Engineer: This site on the Eubacteriales UPF0297 protein SAMN04487771_101015 mixes tyrosine rings with small polar groups and positive charges. How does a minibinder cover such a surface while compensating for the water it displaces?

The target sequence is MGDIMDTQYFRAVQDQKKMEVADVIRQVYEALTEKGYNPINQLVGYIMSGDPTYITSYKSARSLIMKVERDEIVEELMKAYVETKLS

The starting binder, 92 residues long, is SRELFLEWYNEVVERFGPELQNVSPEEFLEEIRRNWPGYPEAAERLQRIARLAIAAVRTGGDPAIMRELEREFDINPAAFEVIMEDLEAYFQ

Predicted structure:
């Protein structure tokens, strides 16, 4: 009884996490662009330093990016690069 | 560059000079720590920058303090643009 509920709960959490990484990257990029920053410069600065000060608070972008790990961000970006450039 | 740093600093003074003159440094620095959970190194650096900015405003731009603040600016000028946004949010 509890095992079935726990499995469904864990699967929903994992699905939300995957959506969060891809959606976090997109939303942060859009927020930085809308505020007039160079989003690549700001994201590279954050990824290389671990300093979230590079990321605007606009539309909660800083809070969003702080909820995912930087290695998860890099992995997602590398998957996209492999899928689009190395096929 | 020194020109970009002075533009940033002059804007800080113009927009937030009175607030930085009157802020409790202890409360301001503690708010920084609370907003960077899990990022203690970034929080500590931002606290150092905040201390320098407060001291610079309160001393009318003491050259030694301004030199220290410019060094921090030159490490990552891109982050300082966002610091301006953060100051506006804190003092509203």
């Amino acid at each position: 009884m509890g095992d079935i509920m726990d499995t469904q709960y864990f699967r929903a959490v994992q699905d939300q996490k995957k959506m969060e990484v891809a959606d976090v990257i997109r939303q942060v990029y859009e927020a930085l662009t809308e505020k007039g920053y160079n989003p690549i410069n700001q994201l590279v600065g954050y990824i290389m330093s671990g300093d979230p000060t590079y990321i605007t608070s606009y539309k909660s972008a800083r809070s969003l990016i702080m909820k995912v790990e930087r290695d998860e961000i890099v992995e997602e970006l590398m998957k996209a690069y492999v899928e689009t450039k190395l096929s | 560059s020194r020109e970009l740093f002075l533009e940033w600093y002059n804007e800080v003074v113009e927009r937030f000079g009175p607030e930085l003159q009157n802020v409790s440094p202890e409360e301001f620095l503690e708010e920084i720590r609370r907003n960077w959970p899990g990022y203690p190194e970034a929080a500590e650096r931002l606290q150092r920058i905040a201390r320098l900015a407060i001291a610079a405003v309160r001393t009318g731009g003491d050259p030694a303090i301004m030199r220290e603040l410019e060094r921090e600016f030159d490490i990552n000028p891109a982050a300082f643009e966002v610091i301006m946004e953060d100051l506006e949010a804190y003092f509203q």

Analyst: Every structure and outcome here is a computed prediction, with no binding measurements behind it. Each round modifies the parent sequence, meaning the best design so far.

Engineer: The first round pairs L46Y with A78H. Binder Leu46 grazes target Thr53, while binder Ala78 rests on target Tyr54 and makes a backbone hydrogen bond to target Gln42. Does the pair hurt binding?

Analyst: Yes, predicted binding suffers badly, and the pair is dropped. No reliable bound arrangement emerges. Larger rings may crowd the interface, though neither substitution can be blamed alone.

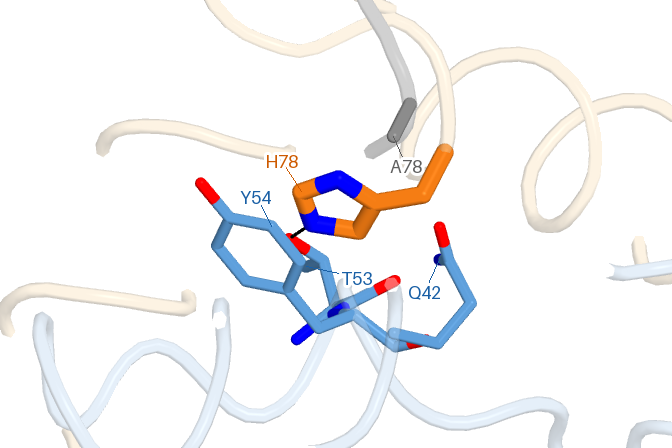
A78H beside target Gln42, Thr53 and Tyr54, with the old side chain gray, the new one orange and target residues blue. Throughout, dashed lines are the polar contacts of just the one model drawn; the text follows the consensus of the predictions, so the two can differ.

Engineer: Binder Glu81 lies against target Tyr37. Is E81L a favourable change?

Analyst: No, it is predicted to be strongly unfavourable, so the parent sequence stands. The binder's placement becomes uncertain, suggesting that this position needs a polar side chain.

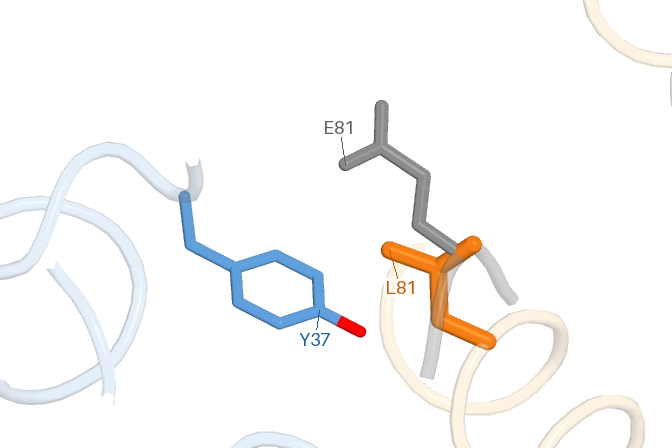
E81L near target Tyr37, with the variant laid onto the earlier pose.

Engineer: Next come E31Q and E81Q. Binder Glu31 has no lasting target contact, and binder Glu81 still meets target Tyr37. Is this an upgrade?

Analyst: Yes, a predicted upgrade, and both enter the parent sequence. The binder shifts, its Gln81 only brushing target Tyr37. Binder Asn76 gains hydrogen bonds to target Gln42 and Thr53, and binder Leu46 settles against that threonine. Binder Ala78 loses its backbone bond, and neighbouring Ala79 its packing. The new bonds may outweigh those losses, but the substitutions' roles cannot be separated.

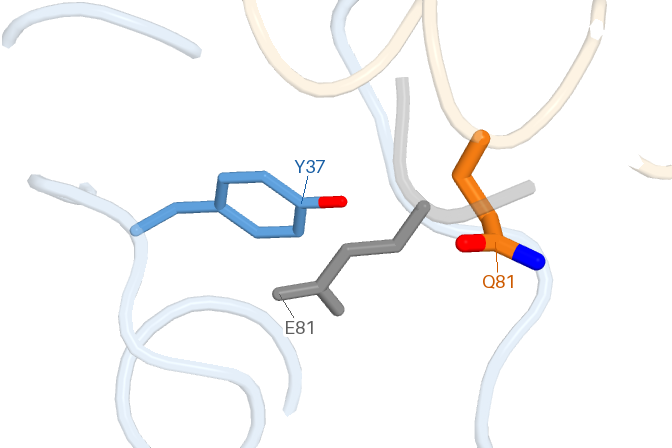
E81Q near target Tyr37, with the old binder laid onto the new pose.

Engineer: Binder Trp36 covers target Pro52, Thr53 and Arg62, and binder Pro77 touches target Tyr37. Do W36N and P77Y together hurt binding?

Analyst: Yes, severely in the prediction, and neither is kept. There is no convincing complex. Losing the broad tryptophan surface could be responsible, as could replacing compact proline with tyrosine.

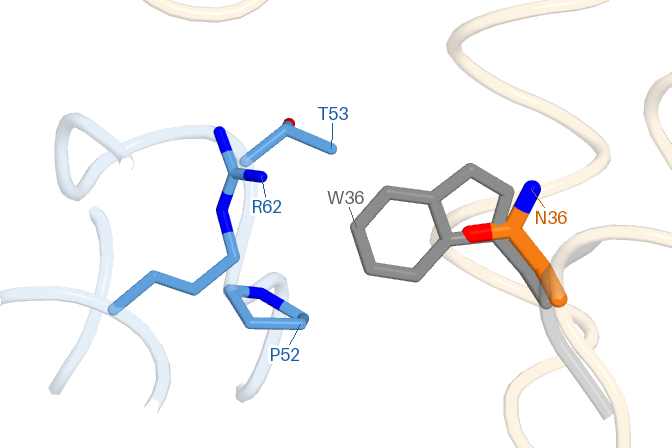
W36N near target Pro52, Thr53 and Arg62, with the variant laid onto the earlier pose.

Engineer: Asn76, in a binder loop, hydrogen-bonds to target Gln42 and Thr53 and leans on target Tyr54. Is N76V favourable?

Analyst: No, the computed effect is very unfavourable, and asparagine stays. Valine still meets target Tyr54, but its side chain cannot hydrogen-bond. Neighbouring binder residues pick up contacts without rescuing the design, so the amide's bonds probably matter.

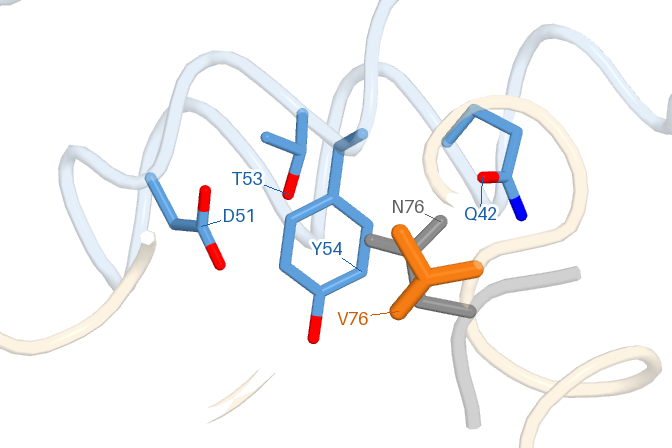
N76V among target Gln42, Asp51, Thr53 and Tyr54.

Engineer: Ala78, in the binder's fifth helix, now sits against target Tyr37. Is A78W an upgrade?

Analyst: No, a steep predicted downgrade, and it is discarded. The binder finds no dependable position, probably because tryptophan cannot fit where the helix approaches the target so closely.

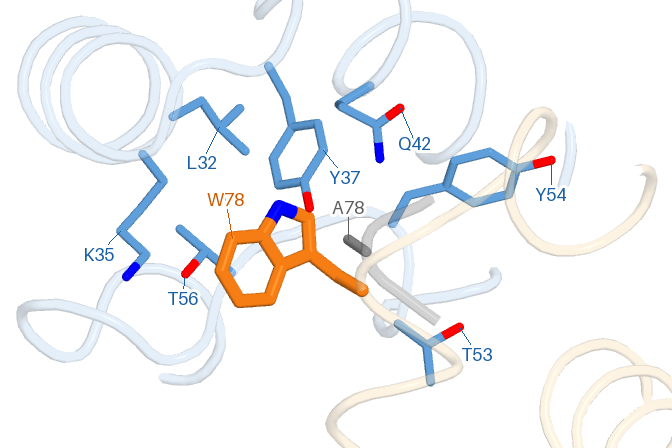
A78W among target Leu32, Lys35, Tyr37, Gln42, Thr53, Tyr54 and Thr56.

Engineer: Ala42, in the binder's third helix, lightly touches target Asp51, Pro52 and Thr53. Does A42R hurt binding?

Analyst: Yes, modelled binding is far worse, so alanine remains. No clear docking results. Arginine could in principle pair with the aspartate, but there may be too little room.

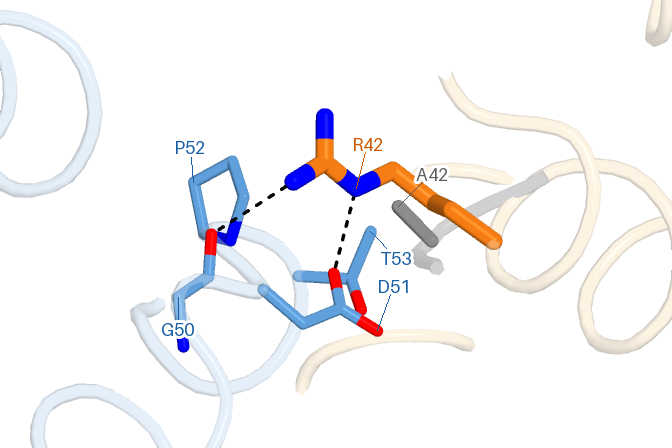
A42R beside target Gly50, Asp51, Pro52 and Thr53.

Engineer: N76M and P77W replace the binder asparagine bonded to target Gln42 and Thr53 and the proline against target Tyr37. Is that favourable?

Analyst: No, it is predicted to be highly unfavourable, and both are rejected. The complex is left uncertain. Methionine, like valine, lacks the amide, although tryptophan's bulk may also contribute.

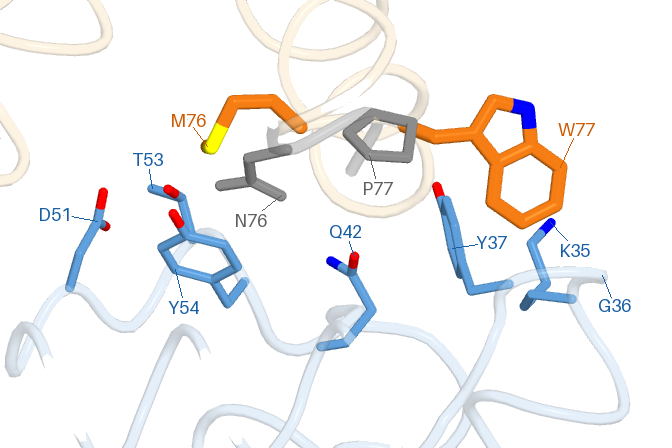
N76M and P77W laid onto the earlier pose, near target Lys35, Gly36, Tyr37, Gln42, Asp51, Thr53 and Tyr54.

Engineer: Binder Leu29 makes no consistent target contact, and binder Gln81 just skims target Tyr37. Is L29A with Q81E an upgrade?

Analyst: Yes, a computed upgrade, giving a new parent sequence. The restored Glu81 forms a salt bridge with target Lys35 and hydrogen bonds with target Tyr37, Thr56 and Ser57. Binder Leu4, Asn76 and Pro77 gain contacts, while binder Trp36 leaves target Arg62. A carboxylate plausibly suits these donors, but the starting glutamate lacked this network, so the substitutions at binder positions 29 and 31 may help it form.

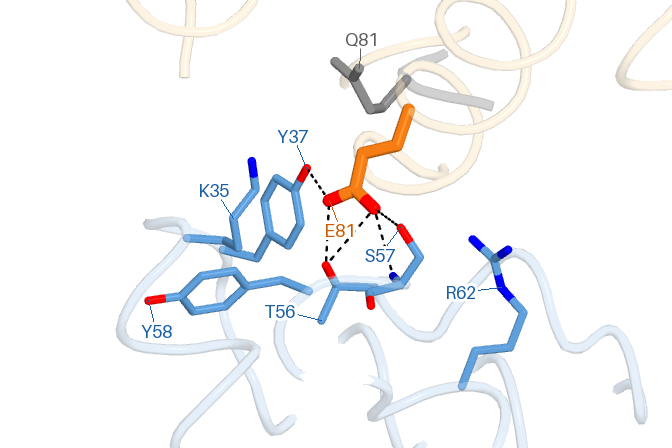
Q81E among target Lys35, Tyr37, Thr56, Ser57, Tyr58 and Arg62.

Engineer: Glu19, in the binder's first helix, has no regular partner on the target. Does E19A hurt binding?

Analyst: No, predicted binding is essentially unchanged, and the parent sequence stays. Alanine makes no lasting contact either, as expected away from the interface.

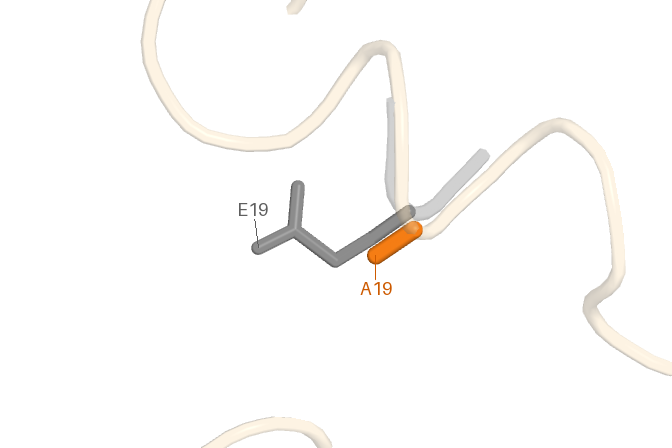
E19A, with no target residue close enough to draw.

Engineer: Binder Pro77 now nestles against target Tyr37 and Gln42. Is P77A favourable?

Analyst: No, the prediction is much worse, and proline is retained. Alanine holds neither contact, and binder Asn76 loses its bond to the backbone of target Thr53. A methyl group seems too small to engage this patch.

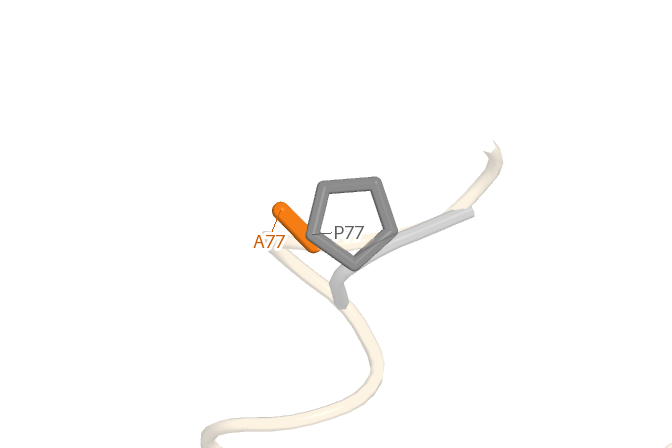
P77A, with the old binder laid onto the new pose and no target residue close enough to draw.

Engineer: Binder Ala42 brushes target Asp51 and Thr53. Is A42Q an upgrade?

Analyst: No, a predicted downgrade, and it is not kept. The glutamine presses on target Asp51, but binder Tyr39 loses target Met66. The extra length may disturb nearby packing.

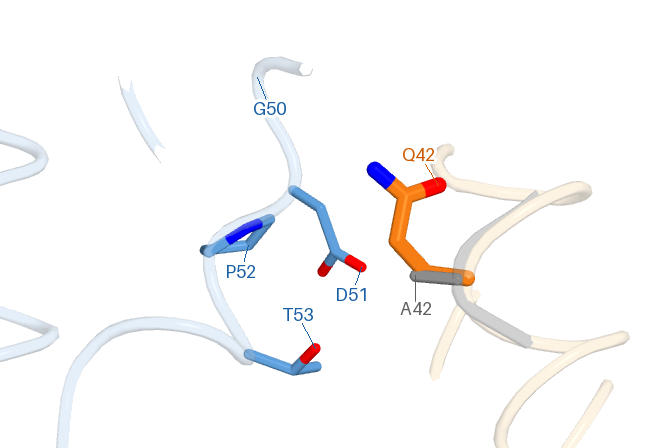
A42Q beside target Gly50, Asp51, Pro52 and Thr53.

Engineer: A42M and P77H change that same alanine and the binder proline touching target Tyr37 and Gln42. Do they hurt binding?

Analyst: Yes, expected binding falls sharply, and both are dropped. No trustworthy placement appears. Crowding at binder position 42 would fit the earlier rounds, but the histidine may share responsibility.

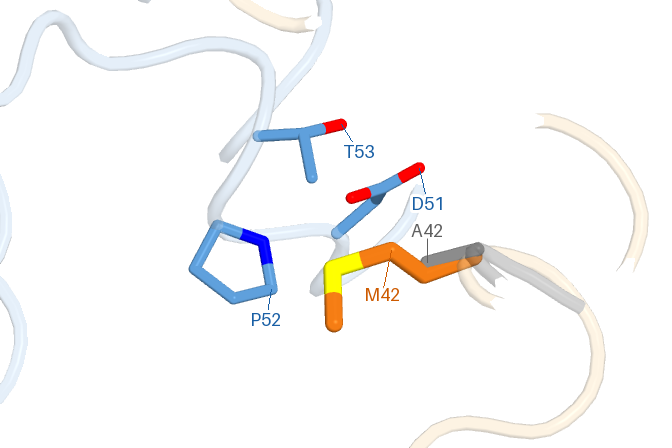
A42M beside target Asp51, Pro52 and Thr53.

Engineer: Binder Asp86 began in a salt bridge with target Arg62 but now has no persistent contact. Is D86S favourable?

Analyst: Yes, it is predicted to be favourable and joins the parent sequence. Serine has no stable target partner either, so the contacts do not explain the gain.

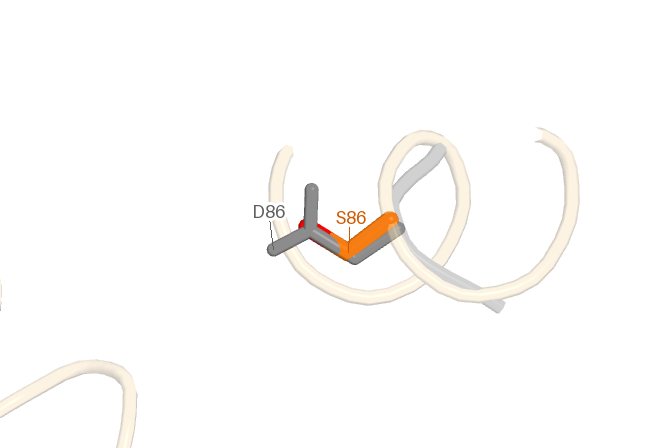
D86S, with no target residue close enough to draw.

Engineer: Tyr39, in a binder loop, rests on target Pro52 and Met66. Is Y39F an upgrade?

Analyst: No, more of a sidegrade in the prediction, so tyrosine stays. Phenylalanine keeps both contacts, suggesting that the ring does the work against these nonpolar partners.

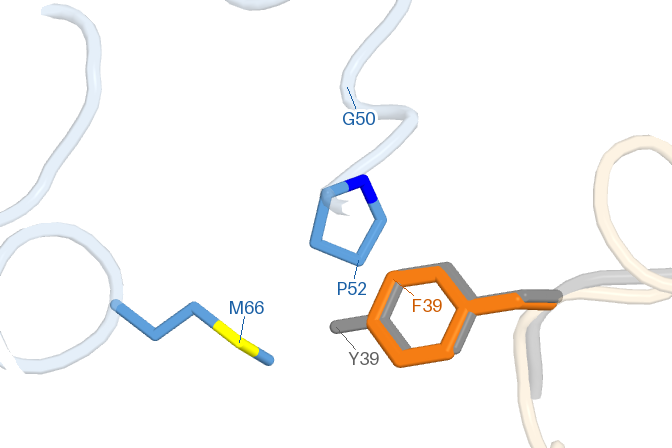
Y39F beside target Gly50, Pro52 and Met66.

Engineer: Binder Pro77 still meets target Tyr37 and Gln42. Does P77Q hurt binding?

Analyst: No, modelled binding is about the same, and the parent sequence is unchanged. Glutamine keeps the packing on target Tyr37, hydrogen-bonds to the backbone of target Asn38 and uses its own backbone to bond with target Gln42. Losses elsewhere, including binder Glu85's salt bridge to target Arg62, may offset those gains.

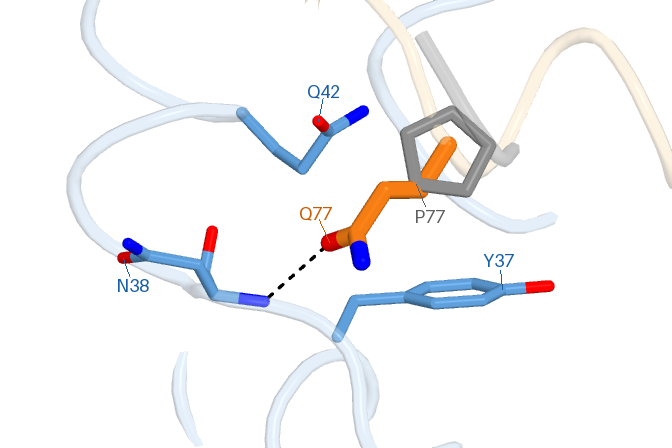
P77Q beside target Tyr37, Asn38 and Gln42.

Engineer: Which design is best overall?

Analyst: The one carrying L29A, E31Q and D86S, with position 81 back at glutamate. It is predicted to be far better than the start, with a confidently modelled interface, although none of the three changed residues steadily touches the target.

Its sequence is SRELFLEWYNEVVERFGPELQNVSPEEFAEQIRRNWPGYPEAAERLQRIARLAIAAVRTGGDPAIMRELEREFDINPAAFEVIMESLEAYFQ

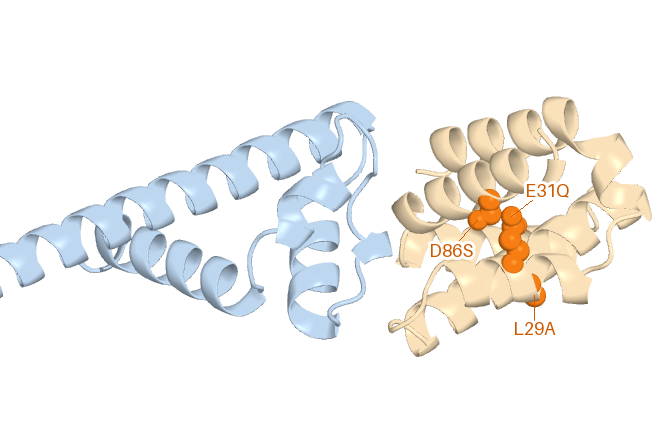
The final complex, with the target pale blue, the binder pale orange and side chains that differ from the start as orange spheres.

Engineer: What does this target want from a binder?

Analyst: The predictions favour two polar anchors: an amide at binder position 76 for target Gln42 and Thr53, and glutamate at binder position 81 for target Tyr37, Thr56 and Ser57, though glutamine there also features in an improved design. Binder Glu85 adds a salt bridge to target Arg62.

Around these, the binder's Trp36, Tyr39 and Leu46 cover the patch formed by target Pro52, Thr53 and Met66, with phenylalanine doing about as well at 39. Binder position 77 favours proline or glutamine, both of which reach target Tyr37, while binder positions 42 and 78 favour alanine. The predictions argue against enlarging those alanines, trimming position 77 to alanine, or making either polar anchor hydrophobic.